The target is the anti-sigma F factor of Carboxydothermus, a protein that holds a sporulation sigma factor in check. The binding site combines a hydrophobic patch on its helices, charged residues beside that patch, and a loop bearing both nonpolar and acidic side chains.

Target sequence: MKHNYFNLTIPALKENIGLVRIVVAAFAAQKDLTLPDLDDIKVAVSEAVTNSIVHGYGNNPGEIKVNGYFTEEGMYIEVIDFGKGIEREKIREKMVLDPEDEHPGLGFLFMQSLMDRVEIVPMERGTKVILFKRILKDNRTV

The binder is an antibody Fv, starting from: VH: EVQLVESGGGLVQPGGSLRLSCAASGFTFSDYLMSWVRQAPGKGPEWVANINQEGDWIHYVDSVKGRFTISRDNAKNSLYLQMNSLRAEDTAVYYCARSPRPYAPFNYWGQGTLVTVSS VL: DIQMTQSPSSLSASVGDRVTVTCRASEFVSILLNWYQQKPGKAPKVLIYAAKFLVSGVPSRFSGSGSGTDFTLTISSLQPEDFATYYCQQSRGSTSTFGQGTKLEIK

Co-folded model of the target and the binder:
């Protein structure tokens, strides 16, 4: 079965966060998602791209790839950078965390709160973040 | 260090207009999501509106939709609230508030500016 | 709009007491709930965000818990400086909303 997709490659610049948000929102709108679901997706993608710019590249030059595709279960968005890796394990043990801290775990926490599944794949160079939002009919469960 | 200074409050009759300003300093203004939060006398805070860094993500509380317009000028480090068709229930202290990211708390607030709407 | 209901609306307690304030959302907000302290004549100050994380500089006697619709702020051993009004705030919806507040008074 043929499913729609897109592939986007952009410089790791803060002004491109809005561009990515627009592309992903337009892609997601092809399916019967609620307005709150679209807002959740926009936020999660924005957090992933911000993590790549700020923590992956440290605001230095680099590229970010954003891939979107549908499956029978829902929508995937992948955000890929080739910067430095990040660690997530430390966020789980924290009791004290400043909202102003540039800790990548905060962005992932928000992503996990908004999406049905979030996977963080460390690479030899960089990070791949996989975001999934379920789109299911009433008579099927994934 | 971080400073948010609101201005433009005052006494206005119902149906009137005011424009609030918030001057920001001590941080890179364009990196932050900004909000207006108001607090009526003896009441808790009420979030009014927000605007993201780029200005393309704006939300309003229902009671002010169509009457209030949030805007920002990143070159001037300033946040604005244009308030039209003011009502008595808009009487409150209006705070400028900063958030580091979407859905994060308001961790810095200004001192507030008082808006009084009465005959 | 997501309605936030705090309980109790006011509370009298003594220094050293354990105090609990609850907050209930009318709709699911996941962990996107924050707690603020406000003293008279001051703007609110964030204590806890994302239901459980203490903001840097907030004393460890403060803690938060909950997910979904029901949330709790706890002060394990009340200090004189803790007498204030406490607000919860959901940050998930397109419009953020605050609870009506819980005023904590000295007994």
């Amino acid at each position: 079965m043929k499913h729609n997709y897109f592939n986007l490659t952009i410089p790791a610049l803060k002004e491109n966060i809005g561009l990515v948000r627009i592309v992903v929102a337009a892609f997601a709108a092809q399916k019967d998602l609620t307005l709150p679901d679209l807002d959740d997706i926009k936020v999660a993608v924005s957090e992933a791209v911000t993590n790549s710019i700020v923590h992956g590249y440290g605001n230095n030059p680099g590229e970010i790839k954003v891939n979107g595709y549908f499956t029978e279960e829902g929508m995937y968005i992948e955000v890929i950078d080739f910067g430095k890796g990040i660690e997530r394990e430390k966020i789980r043990e924290k009791m004290v965390l400043d909202p102003e801290d540039e800790h990548p775990g905060l962005g992932f926490l928000f992503m996990q709160s908004l999406m049905d599944r979030v996977e963080i794949v460390p690479m030899e160079r960089g990070t791949k973040v996989i975001l999934f939002k379920r789109i299911l009919k009433d008579n099927r469960t994934v | 260090e971080v400073q948010l200074v609101e201005s433009g409050g005052g006494l206005v009759q119902p149906g009137g207009s005011l424009r609030l300003s918030c001057a920001a300093s001590g941080f890179t203004f364009s990196d932050y999501l900004m909000s207006w939060v108001r607090q009526a006398p003896g009441k808790g805070p009420e979030w009014v509106a927000n605007i993201n860094q780029e200005g393309d993500w704006i939300h309003y509380v229902d009671s002010v939709k169509g009457r209030f317009t949030i805007s920002r000028d990143n070159a001037k480090n300033s946040l604005y609230l244009q308030m039209n068709s003011l009502r008595a229930e808009d009487t409150a202290v209006y705070y400028c508030a900063r958030s580091p990211r979407p859905y994060a708390p308001f961790n810095y607030w200004g001192q507030g500016t008082l808006v009084t709407v009465s005959s | 709009d997501i309605q936030m209901t705090q309980s109790p609306s006011s509370l009298s307690a003594s220094v050293g007491d354990r105090v609990t304030v609850t907050c209930r959302a009318s709709e699911f907000v996941s962990i996107l709930l924050n707690w603020y302290q406000q003293k008279p004549g001051k703007a609110p100050k964030v204590l806890i965000y994302a239901a459980k994380f203490l903001v840097s500089g907030v004393p460890s006697r403060f803690s938060g818990s909950g997910s979904g619709t029901d949330f709790t702020l706890t002060i394990s051993s009340l200090q004189p400086e803790d007498f204030a009004t406490y607000y919860c705030q959901q940050s998930r919806g397109s419009t953020s909303t605050f609870g009506q507040g819980t005023k904590l008074e000295i007994k």

Every structure and binding outcome here is computed, and none has been measured. Residues are numbered sequentially along each chain rather than by an antibody convention. Each variant is built on, and compared with, the best design so far, called the reference.

## Variant 1

With light-chain Phe53Tyr, the binder is predicted to hold the target about as firmly as before. Either ring at this CDR-L2 position lies against target Lys94, Leu97 and Leu109, and tyrosine also reaches Met95. The added hydroxyl seems tolerated without offering much, so the starting design remains the reference.

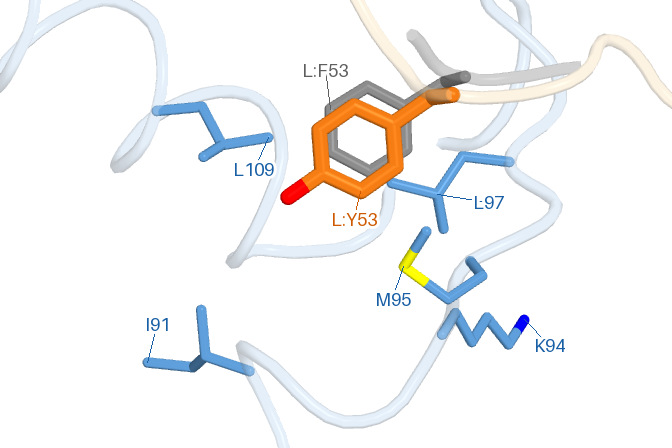
Light-chain Phe53Tyr near target Lys94, Met95, Leu97 and Leu109, with the old side chain gray, the new one orange and target residues blue. Only one of the repeated predictions is pictured each time, with dashes for its possible hydrogen bonds; the text counts only contacts that most of the models share.

## Variant 2

Once light-chain Val55Leu is made, the modelled interaction is essentially preserved. Both aliphatic side chains rest on target Pro99 from CDR-L2. In the heavy chain, Arg101 gains a hydrogen bond to the target Pro99 backbone while Tyr108 leaves target Glu100, changes that may offset each other. The reference is unchanged.

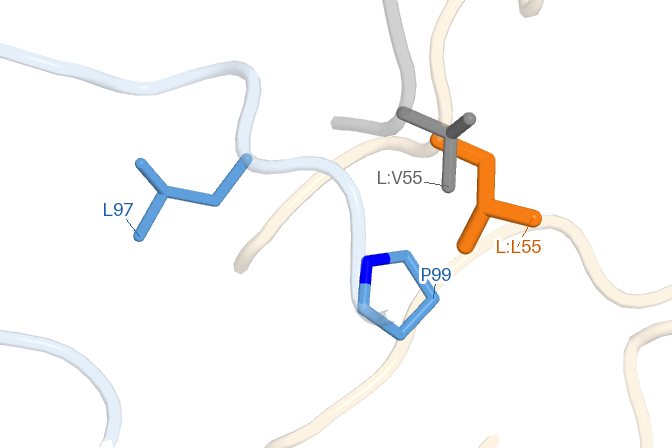
Light-chain Val55Leu beside target Leu97 and Pro99.

## Variant 3

For predicted binding, heavy-chain Arg98Asn is harmful. This CDR-H3 arginine forms a salt bridge with target Glu100, whereas the shorter, neutral asparagine makes no lasting contact. Heavy-chain Tyr32 and Asn107 also lose their hydrogen bonds to that glutamate, suggesting that the arginine organizes a polar network around it. The reference keeps arginine.

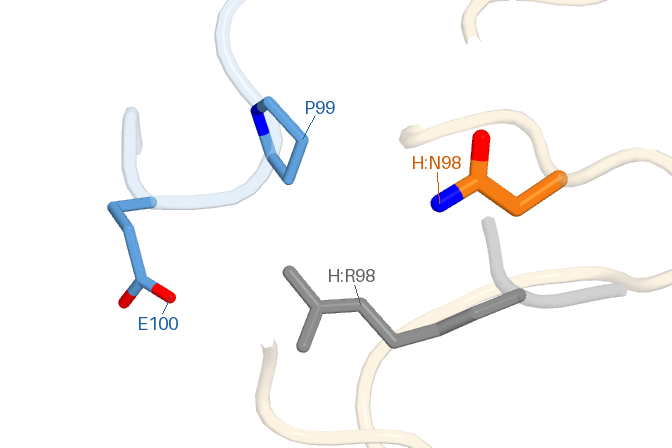
Heavy-chain Arg98Asn with target Pro99 and Glu100.

## Variant 4

Given heavy-chain Asp56Met + Tyr108Arg and light-chain Phe53Glu + Leu54Lys, the binder is expected to bind far worse. In the reference, heavy-chain Asp56 pairs with target Arg21 and heavy-chain Tyr108 leans on target Glu100. The two light-chain residues lie along the target loop, with Leu54 making backbone hydrogen bonds to target Met95 and Leu97.

The variant cannot be placed reliably and is discarded. Putting charges against nonpolar loop residues is a plausible cause, but so is removing the salt bridge.

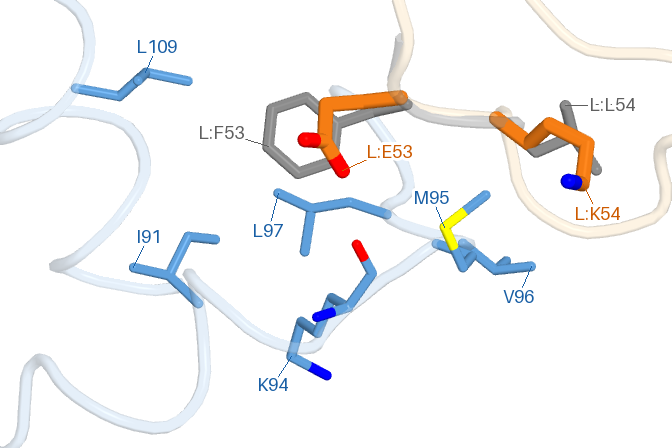
Light-chain Phe53Glu + Leu54Lys, laid onto the reference pose near target Met95, Val96, Leu97 and Leu109.

## Variant 5

Upon light-chain Phe53Pro + Ser56Gln, the complex is predicted to form less readily. Proline only grazes target Met95 and Leu97, where phenylalanine covers Lys94, Leu97 and Leu109. Glutamine exchanges serine's contact with target Asp98 for a backbone hydrogen bond to Leu97. The lost aromatic packing may outweigh that bond, and neither substitution is kept.

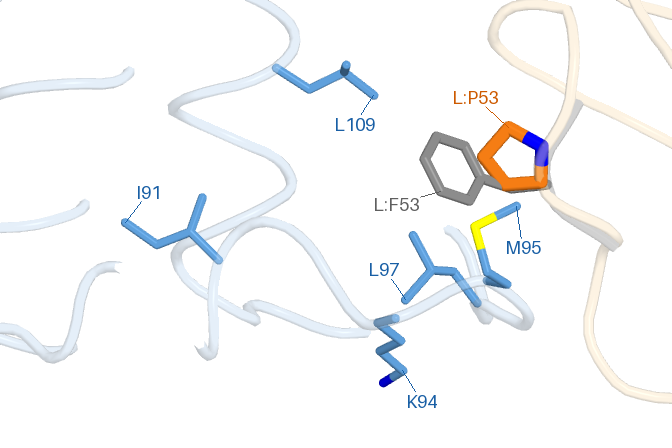
Light-chain Phe53Pro near target Lys94, Met95, Leu97 and Leu109.

## Variant 6

Predicted binding with heavy-chain Asp31Asn and light-chain Ser30Asn + Leu32Phe + Arg92Tyr improves. In CDR-L1, Asn30 hydrogen-bonds to the backbone of target Ser113, a residue serine hardly reaches, and Phe32 extends leucine's coverage of target Phe110 and Ser113 to Leu114. In CDR-L3, Tyr92 replaces a salt bridge to target Asp40 with a hydrogen bond and packing. Heavy-chain position 31 gives up its salt bridge to target Lys14.

A closer fit to the helices may more than repay the lost charge pairs, although no single substitution can be credited. All four enter the new reference.

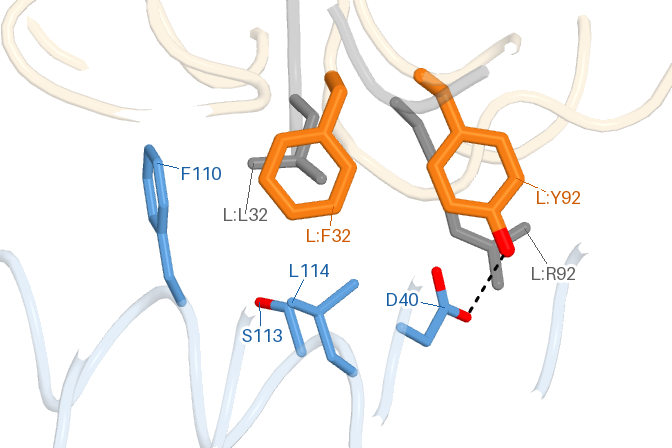
Light-chain Leu32Phe + Arg92Tyr with target Asp40, Phe110, Ser113 and Leu114.

## Variant 7

With heavy-chain Arg101Tyr and light-chain Tyr49Arg, the modelled binder holds the target far less firmly. Arg101 in CDR-H3 lies along target Leu106 and Phe110 and forms a salt bridge with Glu47, while tyrosine retains only the Leu106 contact. At light-chain framework position 49, arginine abandons target Leu97 and Leu106 and hydrogen-bonds to the backbone of Asp98 instead of Met95. Either loss could matter, and the reference stands.

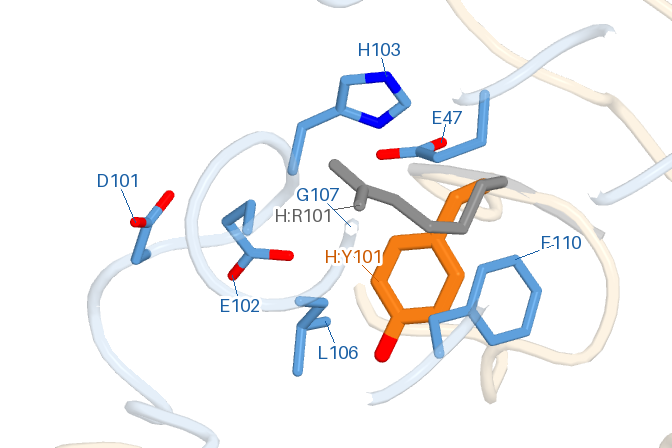
Heavy-chain Arg101Tyr near target Glu47, Leu106 and Phe110.

## Variant 8

Once heavy-chain Tyr103Ser is made, the computed interaction is severely undermined. This CDR-H3 tyrosine hydrogen-bonds to target Asp40 and packs against Val43 and Leu114, whereas serine contacts only target Phe110. Serine has a hydroxyl too, but apparently lacks the reach to deliver it and the bulk to cover the hydrophobic patch. Tyrosine stays.

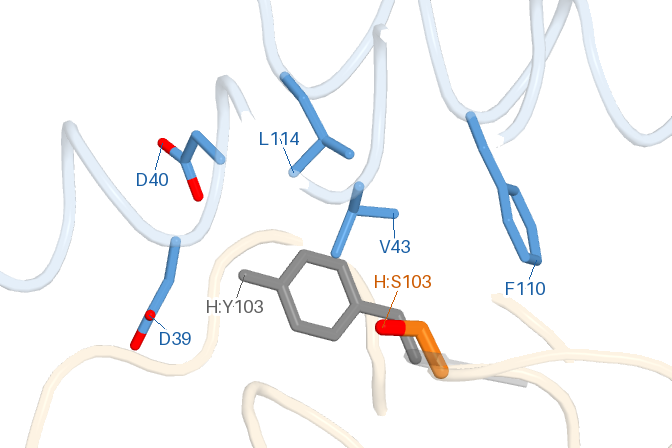
Heavy-chain Tyr103Ser among target Asp40, Val43, Phe110 and Leu114.

## Variant 9

For binding to the target, light-chain Phe53Tyr + Ser94Gly is predicted to be beneficial. Light-chain position 53 keeps its contact with target Leu109 but loses Met95, and position 94 in CDR-L3 has no persistent contact before or after. The contacts do not explain the gain. Phe53Tyr alone is neutral in the starting design, but the background has changed, so glycine cannot simply take the credit. Both substitutions are carried forward.

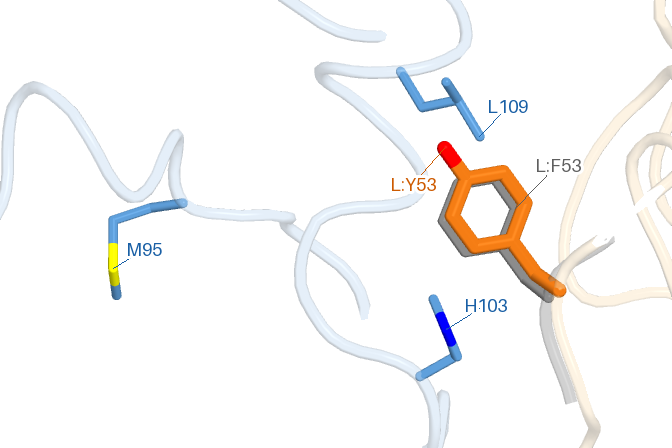
Light-chain Phe53Tyr with target Met95, His103 and Leu109.

## Variant 10

If the binder is given heavy-chain Tyr103Val, it is expected to bind far worse. Valine still touches target Phe110, but loses tyrosine's hydrogen bond to Asp40 and its packing against Val43 and Leu114. Together with the serine result, this suggests that neither a small polar nor a small nonpolar side chain can stand in for the phenol ring. The variant is dropped.

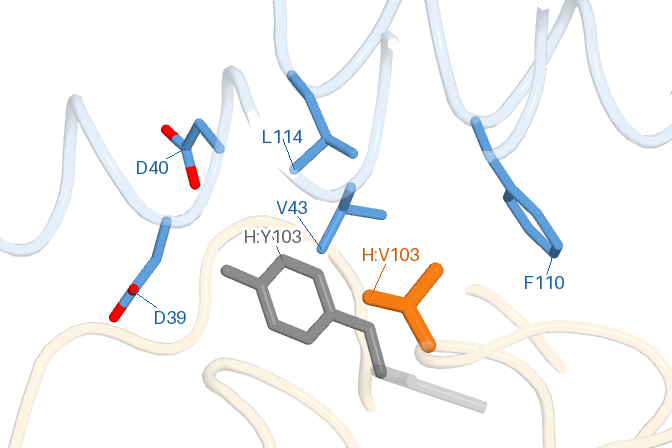
Heavy-chain Tyr103Val among target Asp40, Val43, Phe110 and Leu114.

## Variant 11

Upon heavy-chain Asn107Asp, the modelled complex forms more readily. Asparagine has no stable target contact here, and aspartate merely brushes target Leu97. Elsewhere in CDR-H3, however, Pro100, Arg101 and Pro102 gain packing against target Leu97, Pro99 and Val43 respectively, while some other packing is lost. The benefit is probably indirect, perhaps through the new charge altering how CDR-H3 sits. This variant becomes the reference.

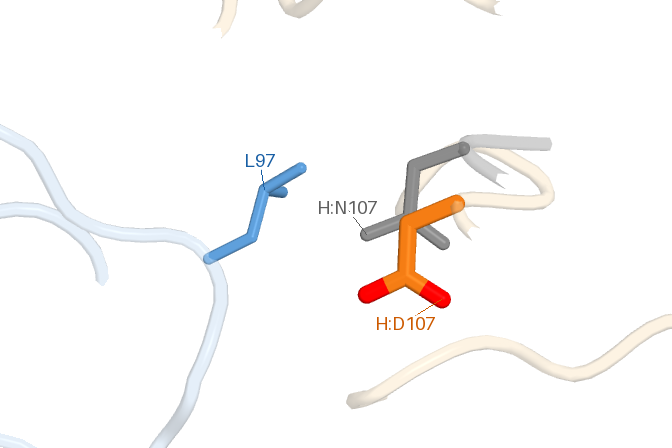
Heavy-chain Asn107Asp beside target Leu97.

## Variant 12

Computed binding with heavy-chain Glu54Arg + Pro102Lys + Tyr103Phe and light-chain Tyr53Phe worsens sharply. The charge reversal in CDR-H2 removes a salt bridge to target Arg21. Heavy-chain Phe103 keeps the hydrophobic packing but cannot hydrogen-bond to target Asp40. Heavy-chain Lys102 still meets target Val43, and light-chain Phe53 keeps target Leu109 but not Met95. The binder shifts on the target, possibly because of the missing polar links, and the variant is set aside.

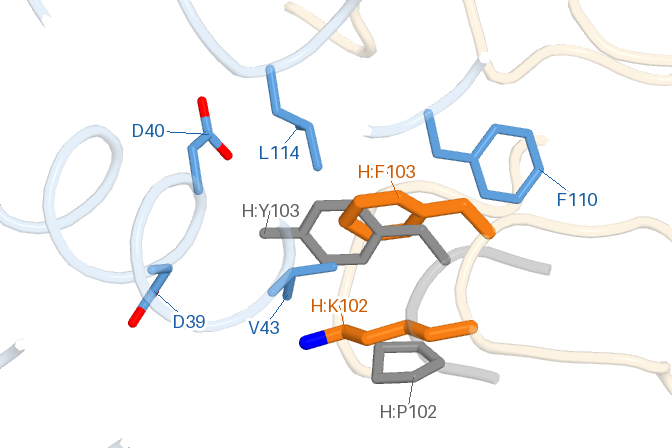
Heavy-chain Pro102Lys + Tyr103Phe near target Asp40, Val43, Phe110 and Leu114.

## Variant 13

With heavy-chain Arg101Ser and light-chain Phe32His, the binder is predicted to hold the target much less firmly. In the reference, the arginine pairs with target Glu47, hydrogen-bonds to the Leu97 backbone and lies against Pro99, Leu106 and Phe110. The phenylalanine covers target Phe110 and Leu114. No dependable binding geometry emerges for the variant, perhaps because both smaller, polar replacements leave the patch uncovered. Neither is retained.

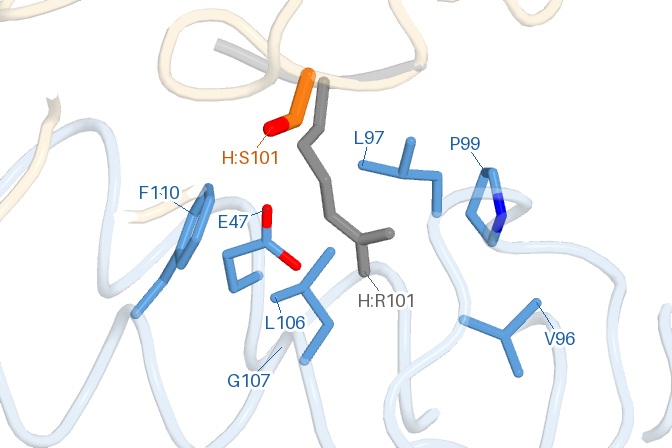
Heavy-chain Arg101Ser, overlaid on the reference pose with target Glu47, Leu97, Pro99, Leu106 and Phe110.

## Variant 14

Once heavy-chain Tyr32Ile + Trp57Ile + Asp107Phe and light-chain Tyr49Trp are made, the predicted interaction is greatly weakened. The heavy-chain positions lose only glancing contacts, with target Asp98, Asp39 and Leu97 respectively. Light-chain Trp49 sits on target Leu106 and Leu109, giving up tyrosine's contact with Leu97 and its hydrogen bond to the Met95 backbone. The binder moves and CDR-H3 loses contacts with the same target loop, which may account for the decline. The reference is kept.

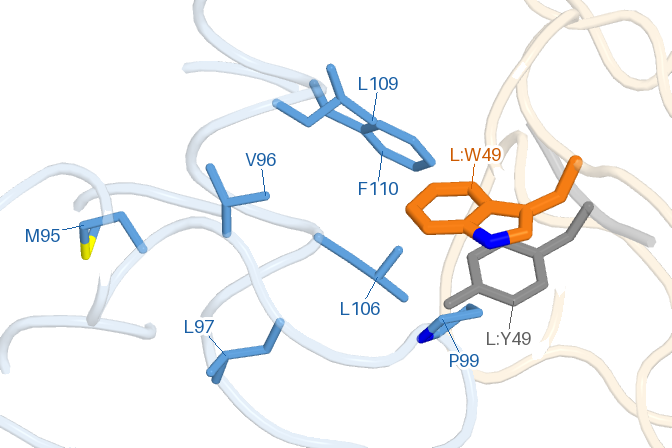
Light-chain Tyr49Trp with target Met95, Leu97, Leu106 and Leu109.

## Variant 15

For modelled binding, heavy-chain Tyr32Trp + Asp56Ile with light-chain Val55Arg + Tyr92Ala is very harmful. Alanine removes tyrosine's hydrogen bond and packing at target Asp40, while the two heavy-chain positions have little or no contact either way. Light-chain Arg55 trades a faint contact with target Leu97 for a salt bridge to Glu102, but the binder is repositioned and CDR-H3 loses contacts with target Leu97 and Pro99. The new charge pair appears unable to compensate, and the variant is rejected.

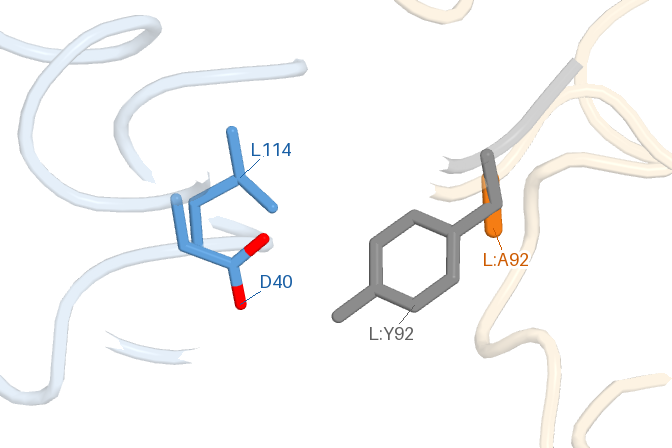
Light-chain Tyr92Ala beside target Asp40 and Leu114.

## Variant 16

Given heavy-chain Asn31Tyr + Tyr32Gly and light-chain Phe32Arg + Tyr49Arg, the binder is expected to bind far worse. The CDR-H1 substitutions replace a hydrogen-bond partner of target Lys14 and a residue that skims Asp98. The light-chain arginines replace rings that cover target Phe110, Leu114, Leu97 and Leu106. Burying charge there is probably costly, although the variant's placement is too uncertain to show new contacts. The reference stays as it is.

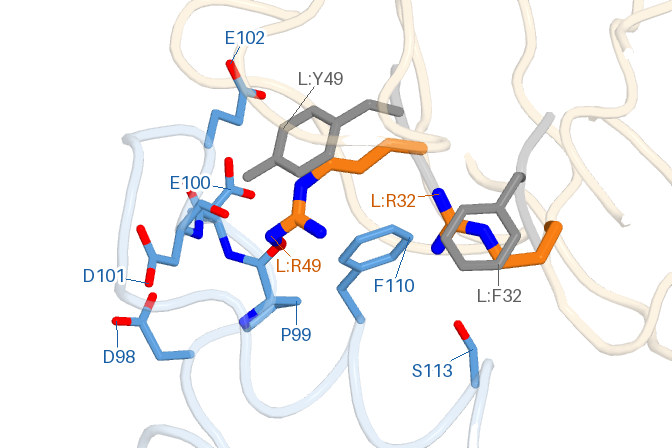
Light-chain Phe32Arg + Tyr49Arg, superimposed on the reference pose near target Asp98, Glu100, Phe110 and Ser113.

## The resulting design

The best design overall is variant 11, which is predicted to bind far better than the start and has a confidently modelled interface. It carries heavy-chain Asp31Asn + Asn107Asp and light-chain Ser30Asn + Leu32Phe + Phe53Tyr + Arg92Tyr + Ser94Gly.

Final sequence: VH: EVQLVESGGGLVQPGGSLRLSCAASGFTFSNYLMSWVRQAPGKGPEWVANINQEGDWIHYVDSVKGRFTISRDNAKNSLYLQMNSLRAEDTAVYYCARSPRPYAPFDYWGQGTLVTVSS VL: DIQMTQSPSSLSASVGDRVTVTCRASEFVNIFLNWYQQKPGKAPKVLIYAAKYLVSGVPSRFSGSGSGTDFTLTISSLQPEDFATYYCQQSYGGTSTFGQGTKLEIK

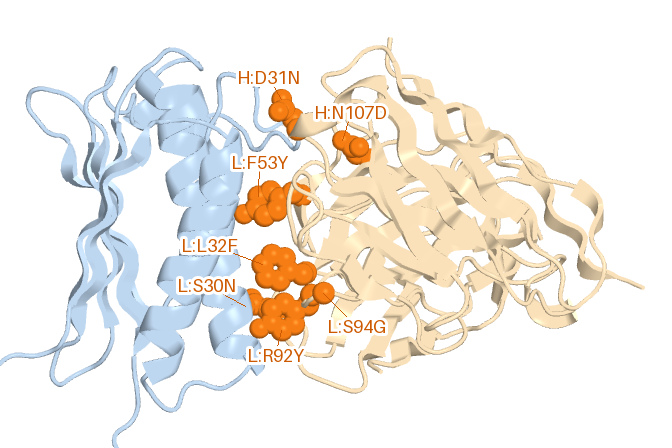
The final complex, with the target pale blue, the binder pale orange and side chains that differ from the start as orange spheres.

The predictions favor a binder that covers the target's hydrophobic patch while satisfying the charges beside it. On the heavy chain, the clearest case is tyrosine at 103, which packs against target Val43 and Leu114 and hydrogen-bonds to Asp40. Aspartate at heavy-chain 107 also helps, apparently indirectly. Arginine at heavy-chain 101 and glutamate at 54 complement target Glu47 and Arg21, although that evidence comes from combined substitutions.

On the light chain, again judging mostly from combinations, aromatic rings are favored: Phe32 on the helical patch, Tyr49 and either tyrosine or phenylalanine at 53 where the target loop meets the helix, and Tyr92 at target Asp40. Light-chain Asn30 adds a hydrogen bond to the target Ser113 backbone.

The predictions argue against shrinking heavy-chain Tyr103, and against combinations that remove heavy-chain Arg101, reverse the charge facing target Arg21, or replace the light-chain rings with small or charged side chains.